The binder covered the exposed face of a beta sheet on the small ribosomal subunit protein bS6 from Alphaproteobacteria, along with a neighbouring loop and a helix near the C-terminus.

Target sequence: MPLYEHVFLARQDLSQSQVDALAATATEIVEANQGKVTKTETWGLRSLAYKIQKNRKAHFVLLNIEAPAGVVAELERQTSINEDIIRFLTVRVDELETGPSVMMRKNDRERSRRREREGE

Starting minibinder, 81 residues: PTNRLVFVFAEGGVSAKFSIHSLLELMADDDDLFAFLDIPNMSYDEGKKLVKKLAKKKNGKATFYVDEDGNRVIEFEVDDQ

Nothing was measured here: all structures and outcomes were computed predictions. Each step edited the template, meaning the best design so far, which changed only where noted.

## Step 1: F34D, P40Y

Binder Phe34 lay against target Trp43, Arg46, Phe60 and Met103, and binder Pro40 against target Leu89. With both edits in place, predicted binding was weaker than for the template. The binder shifted, Asp34 meeting target Leu48, Ala49 and Phe60 while Tyr40 kept its partner. A charge may have suited that greasy patch poorly.

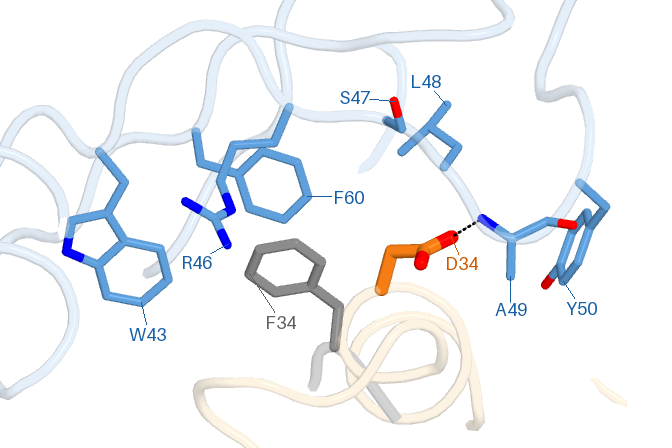
F34D, old side chain gray and new orange, with target residues including Trp43, Leu48 and Phe60 in blue. The close-ups each come from a single predicted structure, whose polar contacts are dashed; a bond that most other predictions lack is treated as absent in the text.

## Step 2: F18L, S19D

In a binder loop, Phe18 touched target Val91 and Ser19 hydrogen-bonded to target Glu5. In terms of modelled binding, the pair was a move backward. The pose shifted, Leu18 only grazed target Val91, and Asp19 had no stable partner, possibly repelled by the glutamate.

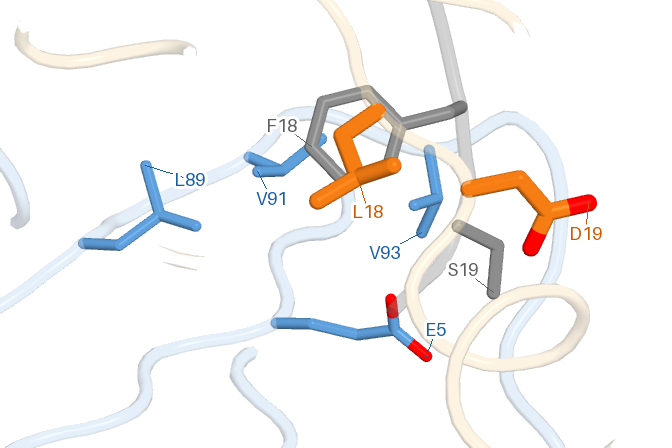
F18L and S19D near target Glu5 and Val91.

## Step 3: K17H, E25W

Binder Lys17 and Glu25 formed salt bridges with target Asp94 and Arg105, respectively. The variant was predicted to lose much of its affinity. It could not be placed reliably, so blaming the removal of those charge pairs was only a guess.

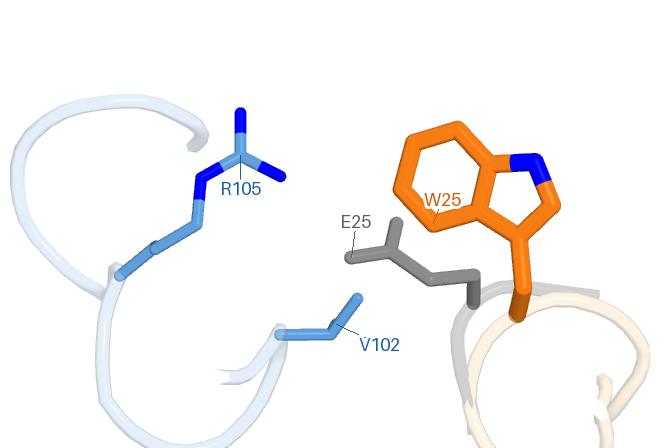
E25W near target Val102 and Arg105.

## Step 4: A16P, F34Q, L37I

Binder Ala16, on strand 2, had no lasting contact. On helix 2, Phe34 sat by target Trp43 and Phe60, and Leu37 by target Leu9. The computed verdict on affinity was an improvement, and this became the template.

In a shifted pose, Gln34 lay among target Leu9, Leu48, Tyr50, Ile52 and Phe60, hydrogen-bonding to Tyr50 and the Ala49 backbone. Pro16 reached target Leu89 and Val91, and Ile37 met target Val7, Leu9 and Phe60. A neutral amide plausibly suited the target loop, though the three edits shared the credit.

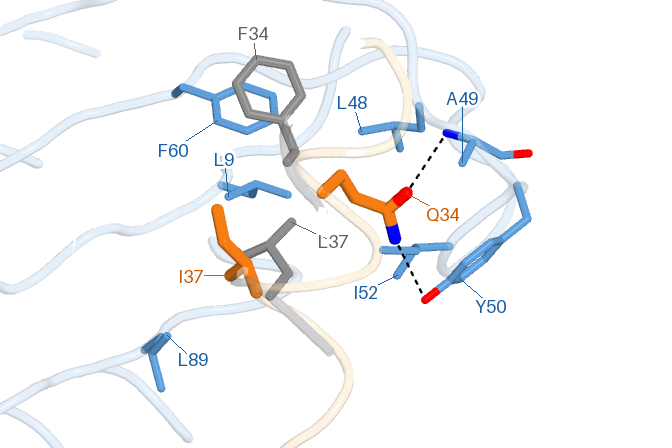
F34Q and L37I with target Leu9, Ala49, Tyr50 and Phe60.

## Step 5: P16A, Q34F

These reversions removed the proline touching target Leu89 and Val91 and the glutamine bonded to target Ala49 and Tyr50. Introduced together, they were a setback for predicted binding. Phe34 filled much the same site without hydrogen bonds, and Ala16 hardly reached target Val91. Apparently L37I alone did not account for the previous gain.

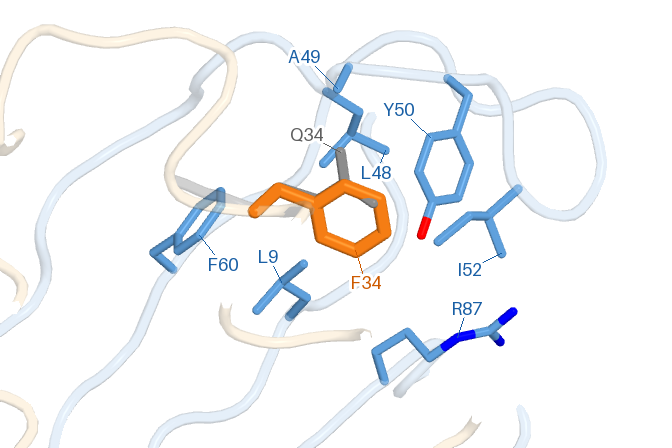
Q34F among target Leu48, Ala49, Tyr50 and Ile52.

## Step 6: H21K, D29G, Q34D

Binder His21 had a backbone hydrogen bond to target Glu5, Asp29 paired with target Lys106, and Gln34 held the target's Tyr50 loop. When these edits entered the template, modelled binding declined sharply. No dependable pose emerged, leaving the cause open, although Asp34 had now appeared in two losing variants.

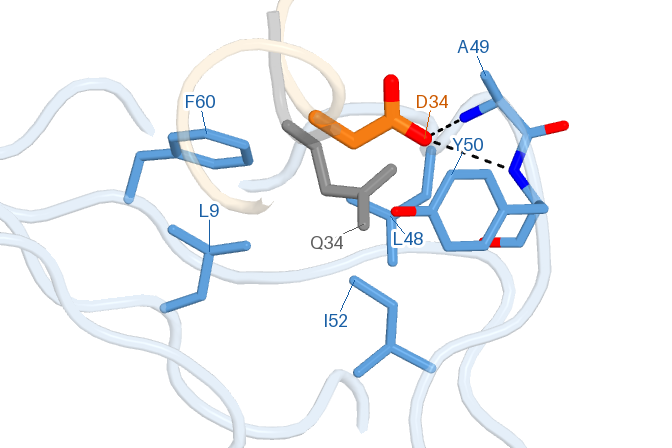
Q34D with target Ala49, Tyr50 and Phe60.

## Step 7: F18Y, I20V, D29E

Binder Phe18 grazed target Val91, Ile20 rested on target Glu5, Leu89 and Val91, and Asp29 paired with target Lys106. With these edits, expected binding was weaker. The binder moved: Tyr18 hydrogen-bonded to target Asp94, Val20 made only glancing contacts, and Glu29 had no partner. The new bonds, including backbone pairing by binder Ser19, seemingly could not repay the lost packing.

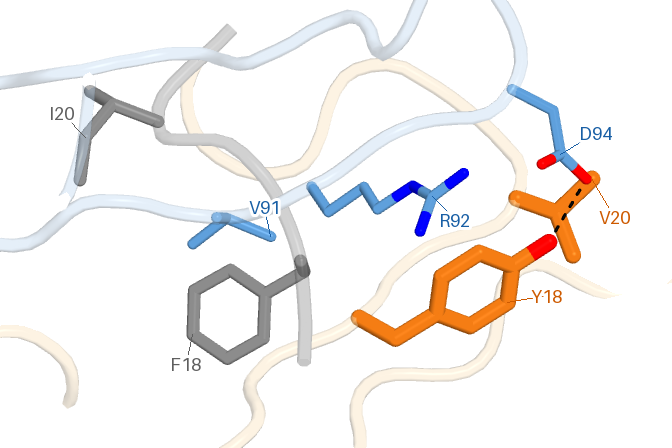
I20V and F18Y near target Val91, Arg92 and Asp94, with the old binder laid onto the new pose.

## Step 8: D38N, L50E

Binder Asp38 hydrogen-bonded to target Tyr50 and formed a salt bridge with target Arg87. Binder Leu50, on helix 3, leaned on the same tyrosine. For predicted binding, this was a long way backward. No trustworthy pose resulted; losing the salt bridge or replacing a hydrophobic contact with a charge could each have contributed.

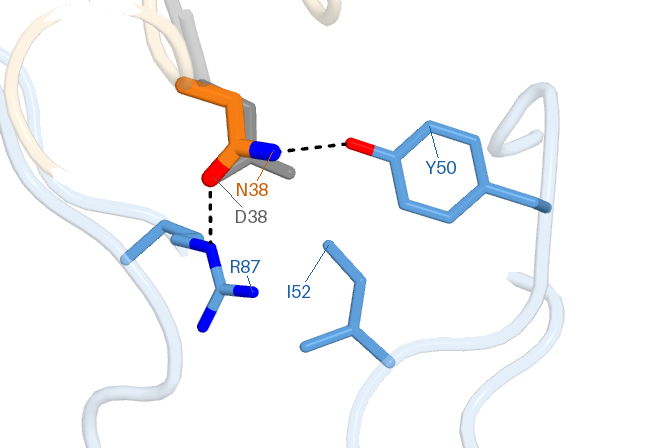
D38N beside target Tyr50, Ile52 and Arg87.

## Step 9: H21N, P40V

Binder His21, on helix 1, contacted target Glu5 and Glu97, while Pro40, on helix 2, touched target Leu89. The variant was predicted to gain affinity and became the template. Both new residues kept those partners, and binder Ile20, Glu25 and Ala28 picked up target Val7, Val102 and Lys106, respectively. Replacing a helical proline or trimming the histidine may have let the helices settle better.

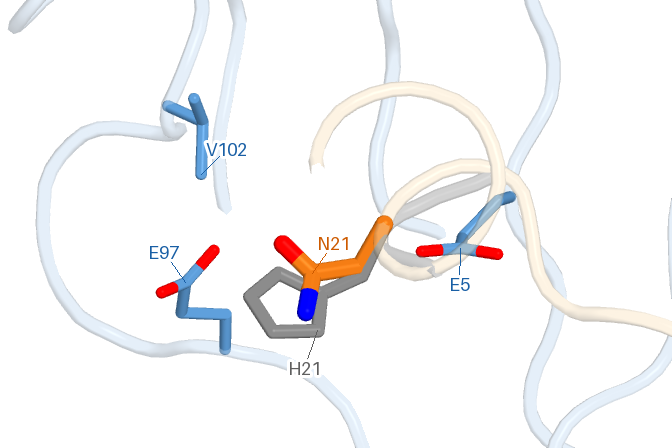
H21N with target Glu5, Glu97 and Val102.

## Step 10: S19A, L24M, I37A

Binder Ser19 skimmed the sheet, Leu24 lay on target Trp43 and Met103, and Ile37 on target Val7 and Leu89. The affinity forecast was a steep decline. Without a reliable pose, I could only suspect that alanine left a hollow where Ile37 had covered the sheet.

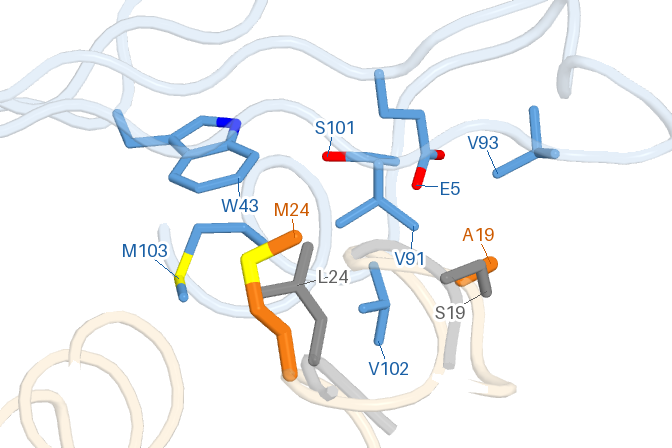
L24M and S19A near target Glu5, Trp43 and Met103.

## Step 11: A28G, V40S, N41S

Binder Ala28 nestled against target Met103 and Lys106, with a backbone hydrogen bond to target Arg46. Val40 touched target Leu89, and Asn41 grazed target Arg87. In this binder, the edits were a major setback for computed binding. All three new residues made only faint contact, suggesting that the small hydrophobic side chains had mattered.

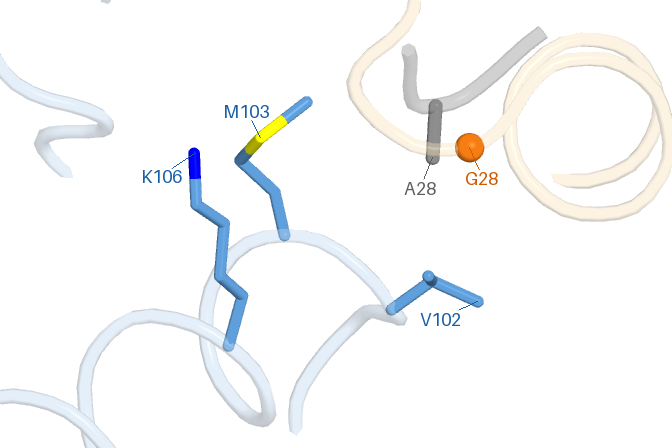
A28G beside target Val102, Met103 and Lys106.

## Step 12: N41R, L50W

Binder Asn41 sat at the edge of target Arg87, and binder Leu50 against target Tyr50. When both were replaced, predicted binding fell steeply. Arg41 pressed against the target arginine, probably repelling it, while Trp50 lost the tyrosine contact.

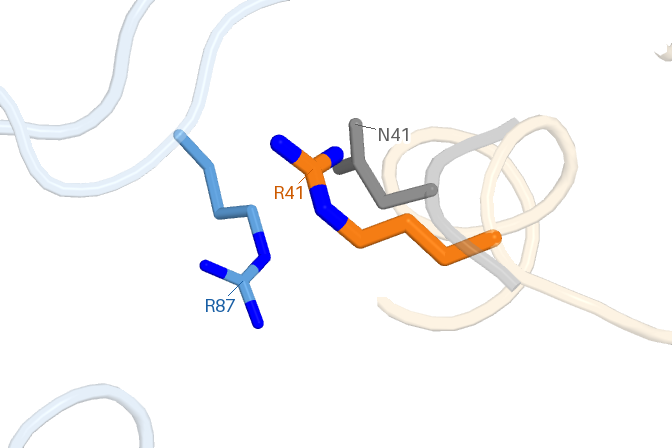
N41R next to target Arg87.

## Step 13: F7W, S22D

Neither binder Phe7, on strand 1, nor Ser22, on helix 1, had a persistent target contact. With these edits in place, modelled binding was stronger, and this became the template. The new residues stayed off the target too, so the contacts did not explain the gain.

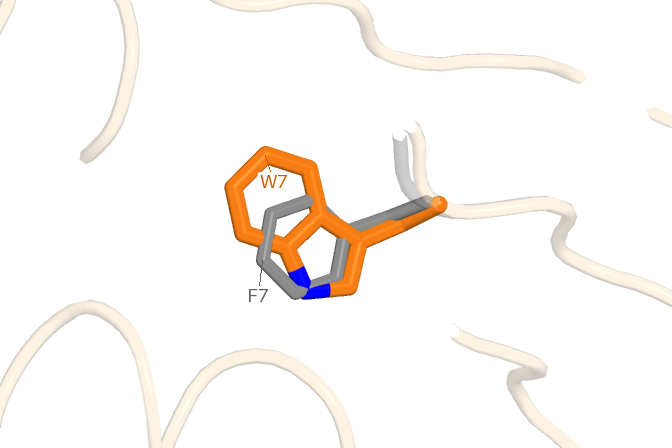
F7W, with no target residue close enough to draw.

## Step 14: D31K, A35L

Binder Asp31, in a loop, brushed target Ser47, Leu48 and Ala49, and Ala35, on helix 2, brushed target Ala49 and Tyr50. In terms of predicted binding, the pair was a large loss. Both new side chains pressed onto that target loop, while Gln34 lost its packing with target Leu9 and Asp38 with target Tyr50. The extra bulk may have wedged helix 2 away.

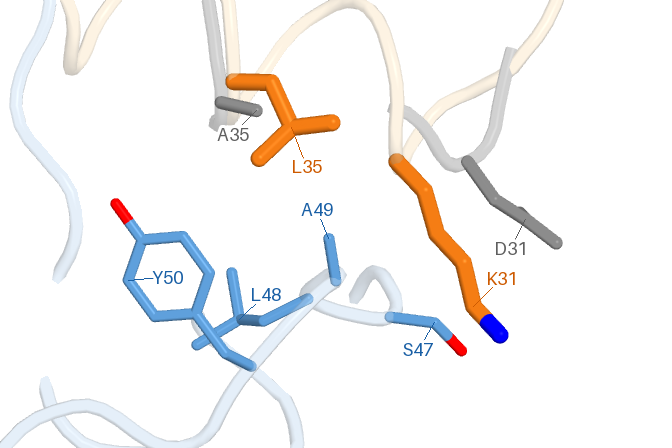
D31K and A35L along target Ser47 to Tyr50.

## Step 15: N3H, D31K

Binder Asn3 had no regular partner, and Asp31 only skirted the target loop. This variant was expected to keep about the template's affinity. His3 stayed free and Lys31 remained peripheral, which pointed to A35L, alone or with the lysine, as the previous step's problem.

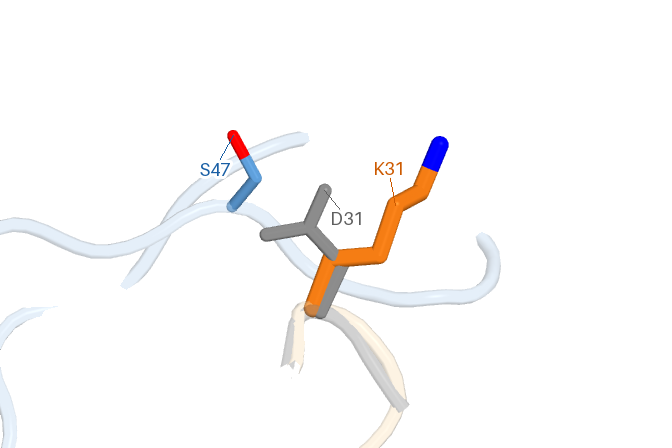
D31K near target Ser47.

## Step 16: Q34F, D38W

Binder Gln34 and Asp38 both hydrogen-bonded to target Tyr50, and the aspartate also paired with target Arg87. The computed result was a large drop in affinity. Phe34 lay on target Leu9, Phe60 and Arg87, and Trp38 on that arginine alone. Aromatic packing apparently could not replace the polar network.

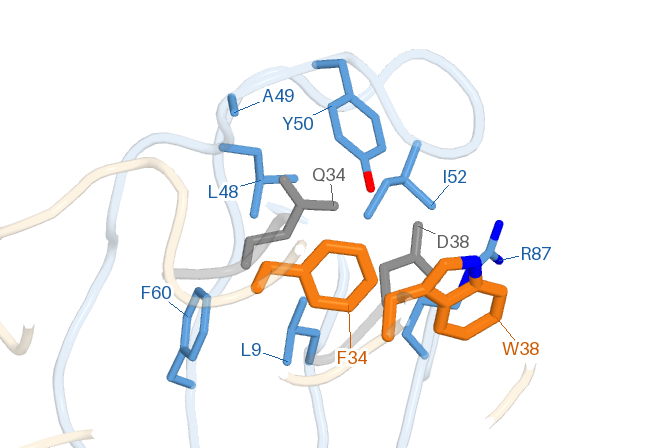
Q34F and D38W among target Leu9, Tyr50, Phe60 and Arg87.

## Step 17: S19F, D29E

Binder Ser19 lightly touched target Glu5, Val91 and Val93, and Asp29 rested on target Lys106. Together, the edits were a setback for predicted binding. Phe19 settled on target Val93, Glu29 kept the lysine, and binder Ile20 traded target Leu62 for Leu89. These small changes offered no clear explanation.

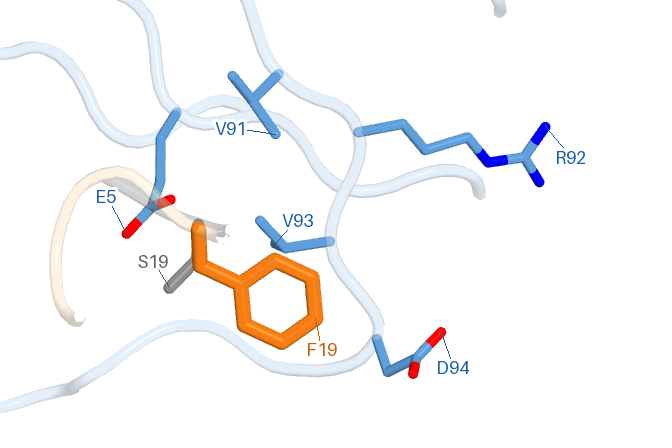
S19F near target Glu5, Val91 and Val93.

## Step 18: S15E, D31K

Binder Ser15, on strand 2, lacked a stable contact, and Asp31 lay at the fringe of target Ser47 to Ala49. When these edits were introduced, modelled binding held steady. Neither new residue engaged the target further, so both charges were probably accommodated by solvent.

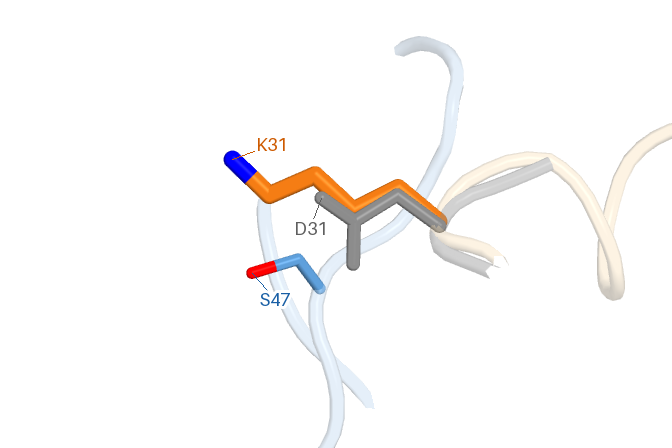
D31K beside target Ser47.

## Step 19: D31K, A35L, K49E

Binder Asp31 and Ala35 skimmed the target loop, while Lys49, on helix 3, had no target partner. With all three edits, predicted binding was far weaker. Lys31 and Leu35 again pressed on the loop, and Glu49 stayed free. Binder Asp30 gained a salt bridge to target Arg46, but Ala28 lost target Arg46 and Met103. Bulk at binder position 35 was again the likeliest cause.

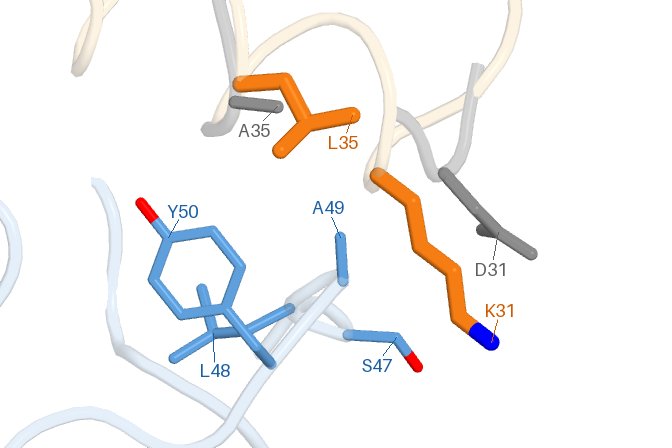
D31K and A35L with target Ser47, Leu48, Ala49 and Tyr50.

## What the predictions favored

The best design came from step 13. It carried F7W, A16P, H21N, S22D, F34Q, L37I and P40V, and was predicted to bind far better than the start, with a confidently modelled interface.

Final sequence: PTNRLVWVFAEGGVSPKFSINDLLELMADDDDLQAFIDIVNMSYDEGKKLVKKLAKKKNGKATFYVDEDGNRVIEFEVDDQ

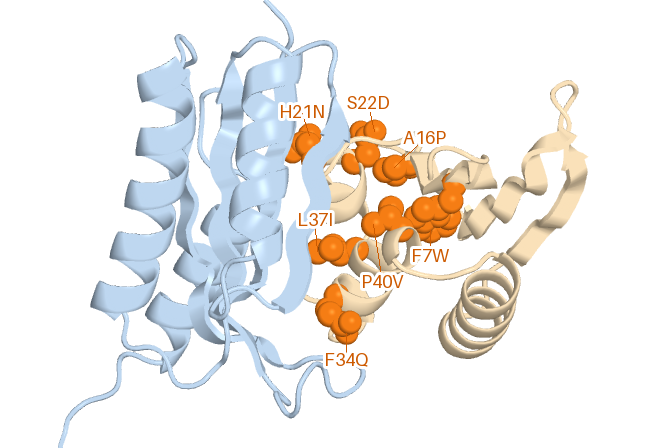
The final complex, target pale blue and binder pale orange, with side chains that differ from the start as orange spheres.

Edits always came in groups, so preferences at single positions remained inferences. The predictions favored aliphatic side chains over the sheet: binder Ile20 on target Val7, Leu62 and Val91, binder Leu24 on target Trp43, and binder Leu33, Ile37 and Val40 across target Phe60 and Leu89. Binder Ile20 and Asn21 added backbone hydrogen bonds to target Glu5, while binder Glu25, Ala28 and Asp29 met the target helix.

Beside that core, they favored a neutral amide at binder position 34, bonding to target Ala49 and Tyr50, and a carboxylate at 38, linking target Tyr50 and Arg87. They disfavored variants with aspartate or phenylalanine at binder position 34, bulk at 35, a positive charge at 41, replacements for Ser19 or Leu50, or smaller side chains at 20, 28, 37 and 40. Peripheral binder positions 3 and 15 tolerated the changes tried, as did 31 while position 35 stayed alanine.